# Mutating a minibinder against a DUF5615 domain-containing protein

The target is a DUF5615 domain-containing protein from Sphingobacteriaceae.

Target sequence: MAIIASYEIRIITDENISWRLKKLLPSWDILPVNEIAPHERLSDIRIWQFAKANGYSILTFDEDFRELQNLYSFPPKIIWLRTGNVNTKAISDLLSRSRNSIVQFIQDYSLGVFELYL

Starting binder: NEYYRFQIRTLKSNIAFAKKLLRKLIRKYKKSKSKKEKAKLKEQIAMVIAQIKRYKIYLAQAKESLRLSQ

This is the structural model for those sequences.
């Protein structure tokens, strides 16, 4: 008998975020962009379109997704890492500390960008 | 209270970024010599103006919610 998981938080990580984050946060639905299109570098607009179609938020260091959101609105929503260059453990800890706020953000009809700082 | 203050900060930031994008698009529109490019930019400008308007409405709502929450 298969148990179908229901995730409160579903995020796509761009190439600048280690796939190992998925292992550190097993209760989150983390989809590394490389798993969407192996052997291909997806453009930001293609990542955007996939996230919208599949109900994912985008976790990124990159300001460029904010410009796409201003043009096309949310969904998808953006979780924007304003941390500078940090290791995967630090990202995992920050996301874990912010879990409840991220859940509220995802459900909020008025908000498209959640900014995270150390 | 704390969440409403977060909404307000985020919406103010979203408006600021959208206004920055709007200024960038207007500059590109004024400099463009291509009829096709100007039409695309005009559409993008309209979309960003509409987004700023929506954010301002949400901001007013968040400010009222904070006031009522005391």
């Amino acid at each position: 008998m298969a148990i179908i998981a229901s995730y409160e938080i579903r995020i796509i990580t761009d190439e600048n975020i280690s796939w190992r984050l998925k292992k550190l946060l097993p209760s989150w639905d983390i989809l590394p962009v490389n798993e969407i299109a192996p052997h291909e570098r997806l453009s930001d607009i293609r990542i955007w379109q996939f996230a919208k179609a599949n109900g994912y938020s985008i976790l990124t260091f990159d300001e460029d997704f904010r410009e796409l959101q201003n043009l096309y609105s949310f969904p998808p929503k953006i979780i924007w890492l304003r941390t500078g260059n940090v290791n995967t453990k630090a990202i995992s800890d920050l996301l874990s500390r912010s879990r409840n706020s991220i859940v509220q953000f995802i459900q909020d009809y008025s908000l498209g960008v959640f900014e995270l700082y150390l | 209270n704390e969440y409403y203050r977060f909404q307000i900060r985020t919406l103010k930031s979203n408006i600021a970024f959208a206004k920055k994008l709007l200024r960038k698009l207007i500059r590109k529109y004024k400099k463009s010599k291509s009829k096709k490019e100007k039409a695309k930019l005009k559409e993008q400008i309209a979309m960003v103006i509409a987004q700023i308007k929506r954010y301002k409405i949400y901001l007013a709502q968040a400010k009222e919610s904070l006031r009522l929450s005391q």

All structures and binding changes described here are computed predictions, not experimental observations.

## Step 1: F17E, Q51L and Y58M

Together, F17E, Q51L and Y58M make the modelled interaction much weaker and are discarded. In the starting binder, Phe17 rests against target Glu63, Arg66 and Trp80, Gln51 hydrogen-bonds to Ser73 and the Gln69 backbone, and Tyr58 lies on Tyr109 and Ser110. The variant cannot be placed reliably on the target. A carboxylate beside Glu63 is a plausible problem, but no single mutation can be blamed.

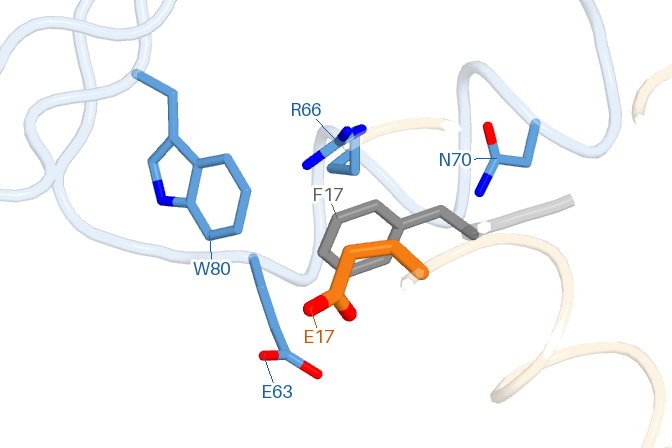
F17E beside target Glu63, Arg66 and Trp80, with the old side chain gray, the new one orange and target residues blue. Only one of the repeated predictions is pictured each time, with dashes for its possible hydrogen bonds; the discussion ignores those that don't recur across predictions.

## Step 2: T10Q

T10Q leaves the modelled interaction essentially unchanged. Binder Thr10 touches target Leu111; the longer glutamine keeps that contact and reaches Glu115, hydrogen-bonding to its backbone. The bond may only repay the cost of ordering and desolvating a flexible amide. The parent sequence, meaning the best design so far, keeps threonine.

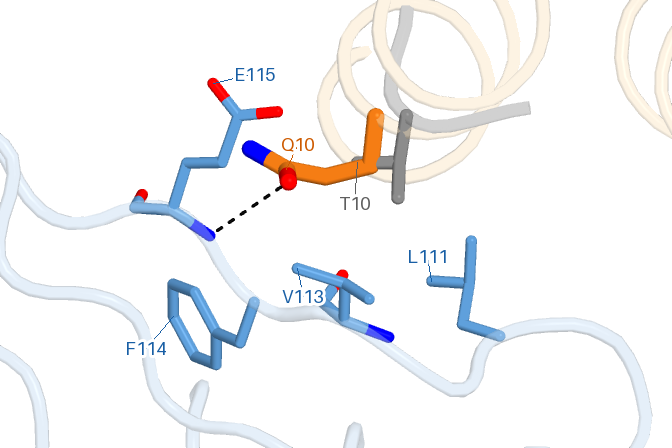
T10Q with target Leu111, Val113, Phe114 and Glu115.

## Step 3: Y58M

With Y58M alone, the modelled interaction gets weaker. Methionine still meets target Ser110 but loses Tyr109, and binder Gln61 also loses its hydrogen bond to Tyr109. The Tyr58 ring probably helps seat this part of helix 2 against the target loop, and it stays.

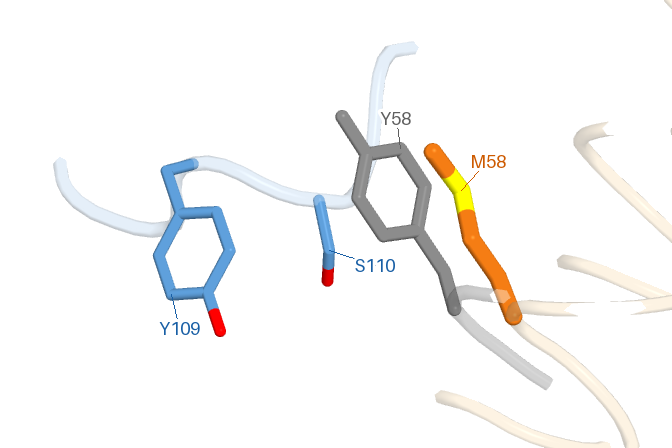
Y58M next to target Tyr109 and Ser110.

## Step 4: K24R, Y58Q and Q61E

Combining K24R, Y58Q and Q61E weakens the modelled interaction, so none is kept. Binder Arg24 preserves the salt bridge to target Glu67, but Gln58 reaches only Ser110, and Glu61 has no stable partner. New contacts from binder Tyr3 to target Phe105 and binder Tyr55 to target Asn70 do not compensate. Losing Tyr109 again is the likely cause, although the mutations are not separated.

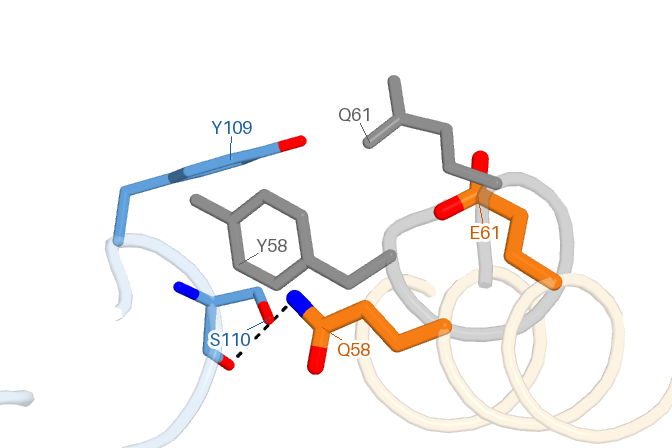
Y58Q and Q61E near target Tyr109 and Ser110.

## Step 5: Q7Y

Q7Y gives a weaker modelled interaction and is dropped. Binder Gln7 hydrogen-bonds to target Asp108, whereas tyrosine bonds to Ser110 and leans on Leu111. Binder Tyr3 gains target Phe105, but Phe6 loses Leu111, Gln51 loses the Gln69 backbone and Tyr58 loses Tyr109. Such scattered changes suggest that the larger ring shifts both helices on the target.

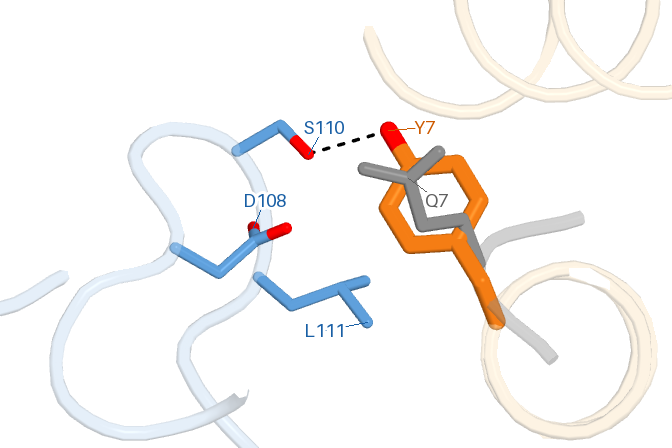
Q7Y among target Asp108, Ser110 and Leu111.

## Step 6: L21F

The modelled interaction becomes much stronger with L21F, which enters the parent sequence. Binder Leu21 contacts only target Glu67, while phenylalanine spans Glu67, Asn70 and Leu71 along the target helix. Binder helix 2 gains packing too: Met47 on Leu71, Val48 on Asn70 and Tyr55 on Phe74. The ring appears to fill space that leucine leaves open, helping both helices settle.

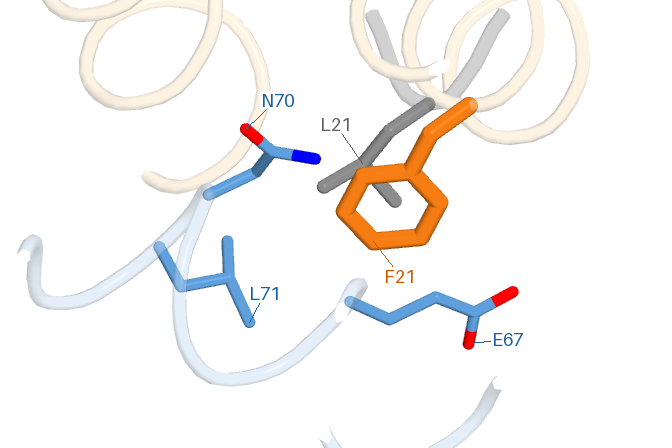
L21F against target Glu67, Asn70 and Leu71.

## Step 7: N14H, A18E and Y55E

N14H, A18E and Y55E leave the modelled interaction far weaker, and all are rejected. In the parent sequence, Asn14 hydrogen-bonds to target Arg66, Ala18 grazes Asn70, and Tyr55 bonds to Gln69 while resting on Phe74. The variant has no dependable binding geometry. Burying new carboxylates or disturbing the Arg66 contact could each be costly, but their effects cannot be told apart.

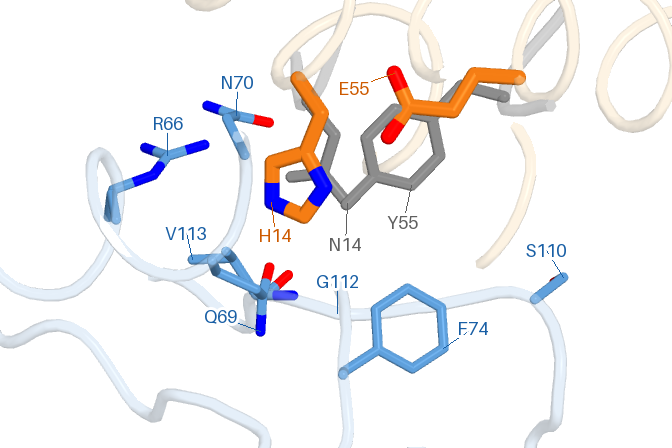
N14H and Y55E overlaid on the parent's pose, near target Arg66, Gln69, Asn70 and Phe74.

## Step 8: Y55F

Removing a hydroxyl through Y55F makes the modelled interaction weaker. Binder Phe55 cannot hydrogen-bond to target Gln69, and its ring only brushes Asn70 and Phe74. A polar tip seems to help hold this side chain against the target, so the ring alone is a poor substitute. Tyr55 remains.

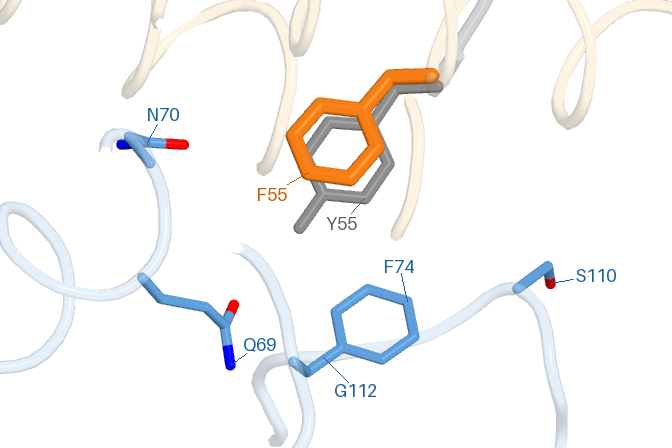
Y55F with target Gln69, Asn70 and Phe74.

## Step 9: T10Q

On the parent sequence carrying Phe21, T10Q weakens the modelled interaction and is set aside. As before, binder Gln10 keeps target Leu111 and adds Glu115 with a backbone hydrogen bond. This time, however, binder Tyr55 comes off target Phe74, so the local gain may be outweighed by a poorer fit of helix 2.

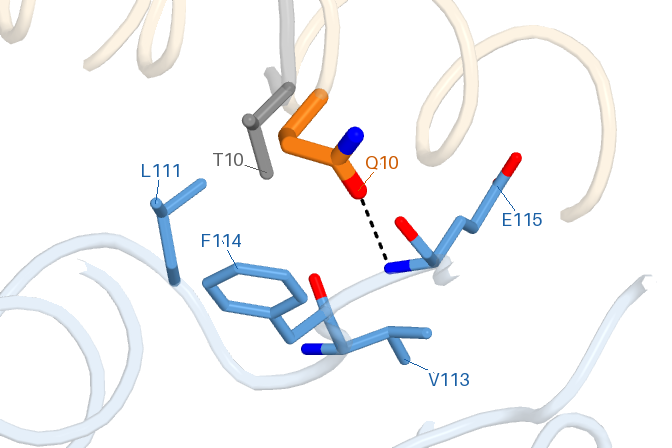
T10Q alongside target Leu111, Val113, Phe114 and Glu115.

## Step 10: N14D

N14D strengthens the modelled interaction and is carried forward. Binder Asn14 hydrogen-bonds to target Arg66; aspartate, with nearly the same shape, turns this into a salt bridge. The charge pairing apparently outweighs the hydrogen bonds lost from binder Ser13, Gln51 and Tyr55 to target Glu115, the Gln69 backbone and Gln69, respectively.

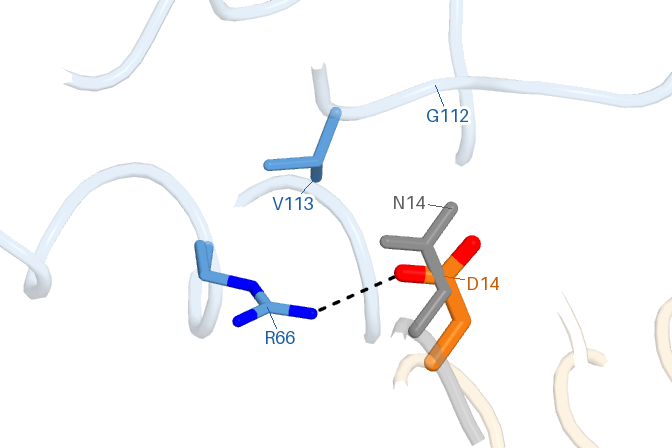
N14D beside target Arg66, Gly112 and Val113.

## Step 11: Y3H

After Y3H, the modelled interaction is much weaker, and the parent sequence stands. Binder Tyr3 lies against target Gln104 and hydrogen-bonds to Asp108. Histidine may be unable to do both, but the variant has no trustworthy placement to inspect, and these contacts alone do not explain so large a drop.

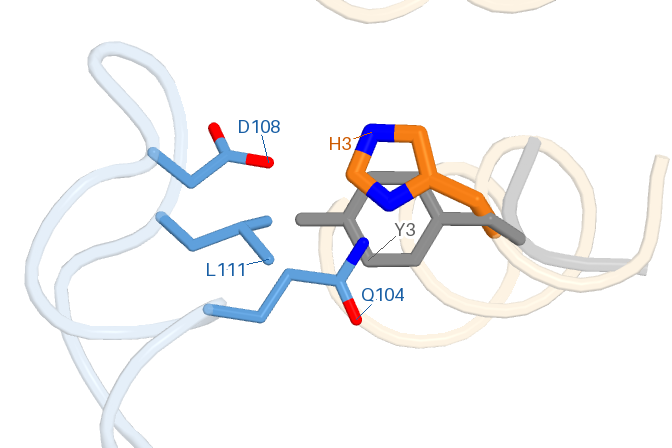
Y3H superimposed on the parent's pose, with target Gln104, Asp108 and Leu111.

## Step 12: T10Q, M47K and Q51S

T10Q, M47K and Q51S together produce a stronger modelled interaction, and all join the parent sequence. Binder Gln10 now extends beyond target Leu111 to Val113 and Glu115, hydrogen-bonding to the latter. Lys47 touches target Leu71 as methionine does. The short Ser51 stays against Asn70 and trades glutamine's bond to Ser73 for one to the Asn70 backbone.

Binder Ser13, Arg54 and Tyr55 also gain hydrogen bonds, to target Glu115, Ser73 and Asn70 respectively. Since T10Q alone has been neutral or harmful, any benefit from it presumably depends on its surroundings, and the credit belongs to the set.

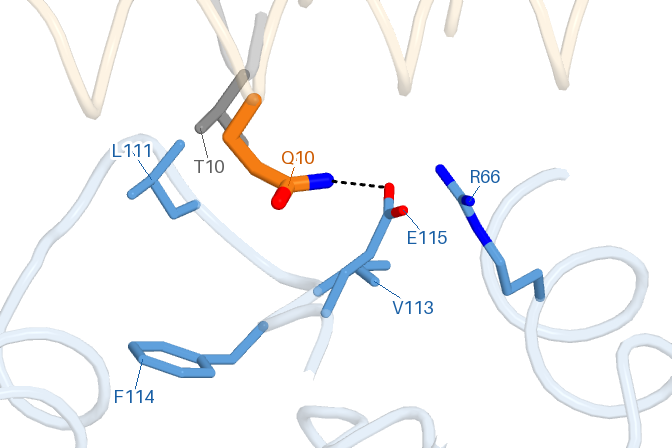
T10Q amid target Arg66, Leu111, Val113, Phe114 and Glu115.

## Step 13: Y3Q, F17H and K47R

The modelled interaction holds about level with Y3Q, F17H and K47R, which are not adopted. Binder Gln3 gives up target Gln104 and Asp108. Where Phe17 lies across target Glu63, Arg66 and Glu67, histidine hydrogen-bonds to Glu63 and Arg66 and touches Trp80. Binder Arg47 adds target Tyr72 to Leu71, and Gln7 picks up Leu111. These gains may offset the loss of Tyr3, or that tyrosine may matter less than Y3H suggests.

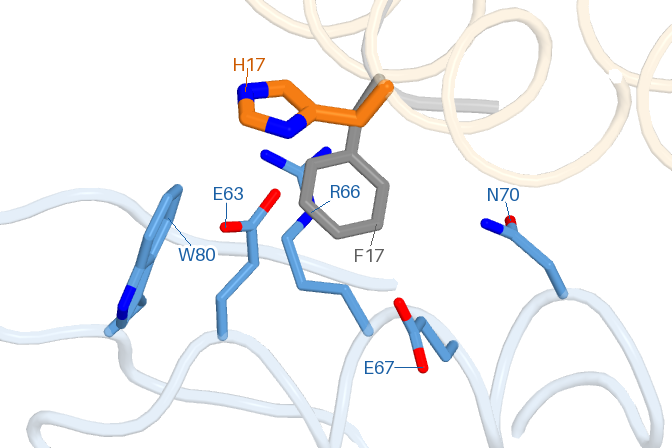
F17H surrounded by target Glu63, Arg66, Glu67, Asn70 and Trp80.

## Step 14: F6V, Q7F and Q44Y

F6V, Q7F and Q44Y yield a weaker modelled interaction and go no further. Binder Val6 no longer reaches target Leu111 and Phe114. Phe7 touches Asp108 and Leu111 but cannot replace glutamine's hydrogen bond, and binder Tyr3 loses its bond to Asp108 too. Tyr44 simply retains target Leu71. Lost hydrophobic packing and an unsatisfied Asp108 are both reasonable suspects.

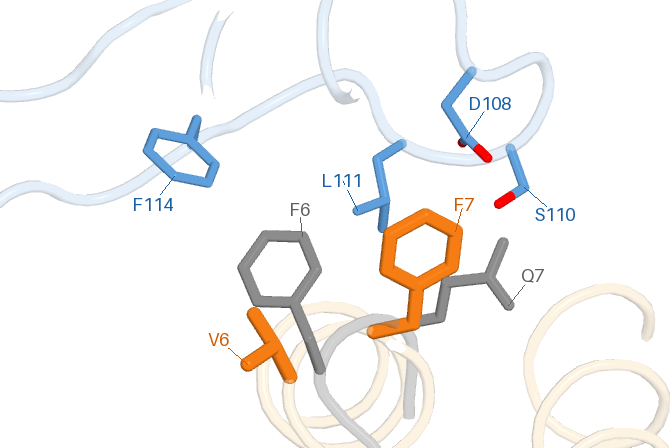
Q7F and F6V near target Asp108, Ser110, Leu111 and Phe114.

## Step 15: F21M

F21M makes little difference to the modelled interaction, so Phe21 stays. Methionine covers the same target residues, Glu67, Asn70 and Leu71, although binder Val48 loses Asn70. Taken with the leucine result, this suggests that reach across the target helix matters more than aromaticity.

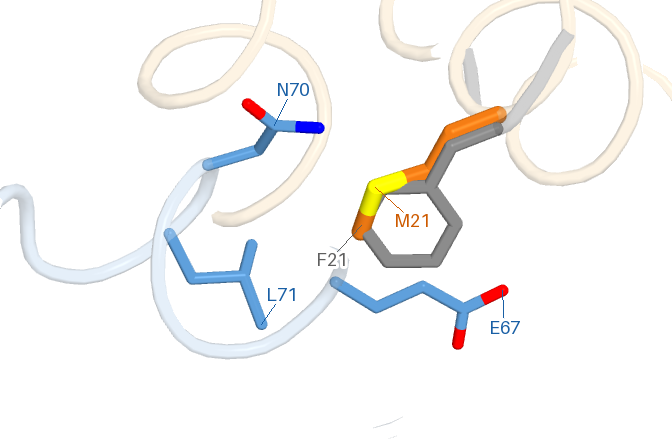
F21M facing target Glu67, Asn70 and Leu71.

## Step 16: Y55R

With Y55R, the modelled interaction is about as strong as before, and tyrosine is retained. Binder Arg55 keeps the hydrogen bond to target Asn70 and adds one to Gln69. Meanwhile, binder Ser51 shifts its bond from the backbone of Asn70 to the side chain, Arg54 loses Ser73, and Asp14 sits near the like-charged target Glu115. The gains and losses seem to cancel.

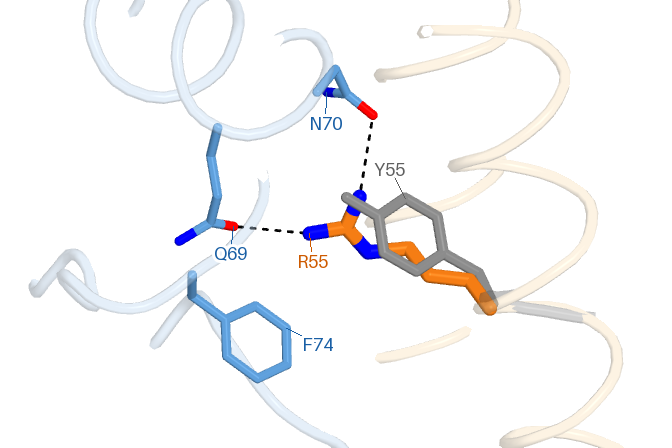
Y55R beside target Gln69, Asn70 and Phe74.

## Step 17: R54E

Reversing a charge with R54E has no clear effect on the modelled interaction. Binder Arg54 hydrogen-bonds to target Ser73, which glutamate hardly reaches. Neither that bond nor the positive charge appears to contribute much. The parent sequence is unchanged.

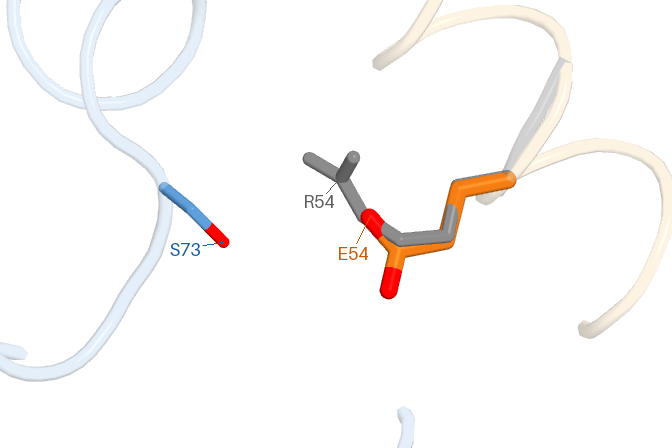
R54E next to target Ser73.

## Step 18: D14W

D14W greatly weakens the modelled interaction and is rejected. Binder Trp14 hydrogen-bonds to target Gln69 and contacts Asn70 and Val113, but the salt bridge to Arg66 is gone. Binder Tyr55 regains target Phe74, while Gln10 loses its packing against Leu111 and Val113 and its bond to Glu115. The bulky indole probably does double damage, removing a charge pair and displacing its neighbor one helical turn away.

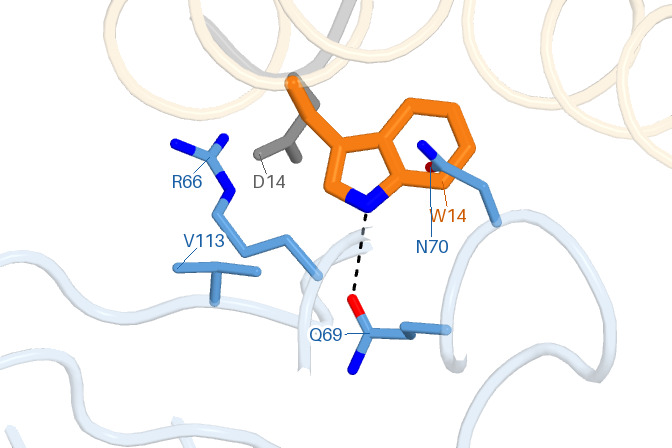
D14W among target Arg66, Gln69, Asn70 and Val113.

## The resulting binder

The best design carries T10Q, N14D, L21F, M47K and Q51S, from steps 6, 10 and 12. Its modelled interaction is much stronger than that of the starting binder, and its interface is predicted with confidence.

Final sequence: NEYYRFQIRQLKSDIAFAKKFLRKLIRKYKKSKSKKEKAKLKEQIAKVIASIKRYKIYLAQAKESLRLSQ

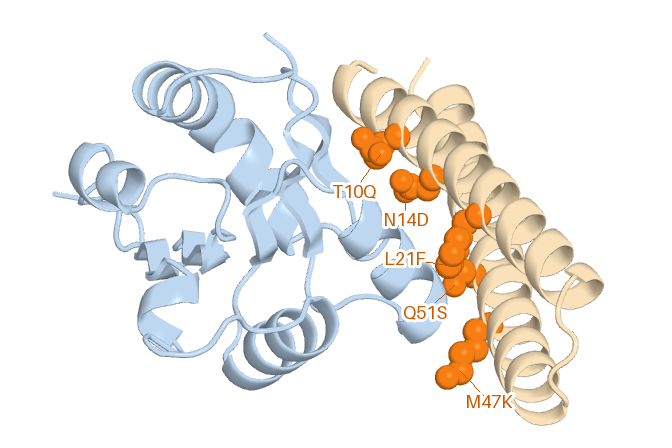
The whole final complex, with the target pale blue, the binder pale orange and side chains that differ from the start as orange spheres.

## What this target wants from a binder

The predictions most clearly favor a long or broad hydrophobic side chain at binder position 21, phenylalanine or methionine, spanning target Glu67, Asn70 and Leu71. They also favor a compact acid at position 14 to pair with target Arg66.

Along the target loop from Asp108 to Leu111, they favor keeping binder Gln7 as a hydrogen-bond donor and Tyr58 as a ring against Tyr109. Tyr3 is the safest choice at its position, and Phe6 probably is too. Position 55 prefers a side chain that donates hydrogen bonds, either tyrosine or arginine. Gln10, Lys47 and Ser51 are supported as a group, while position 54 tolerates either charge.

The predictions argue against tryptophan at binder position 14, histidine at 3, large rings at 7, phenylalanine at 55 and replacements at 58 that let go of target Tyr109. Glutamates at 17, 18 and 55 are suspect, though seen only in combinations. Extra local contacts are a poor guide by themselves, because a new side chain often gains them while contacts elsewhere on the binder slip away.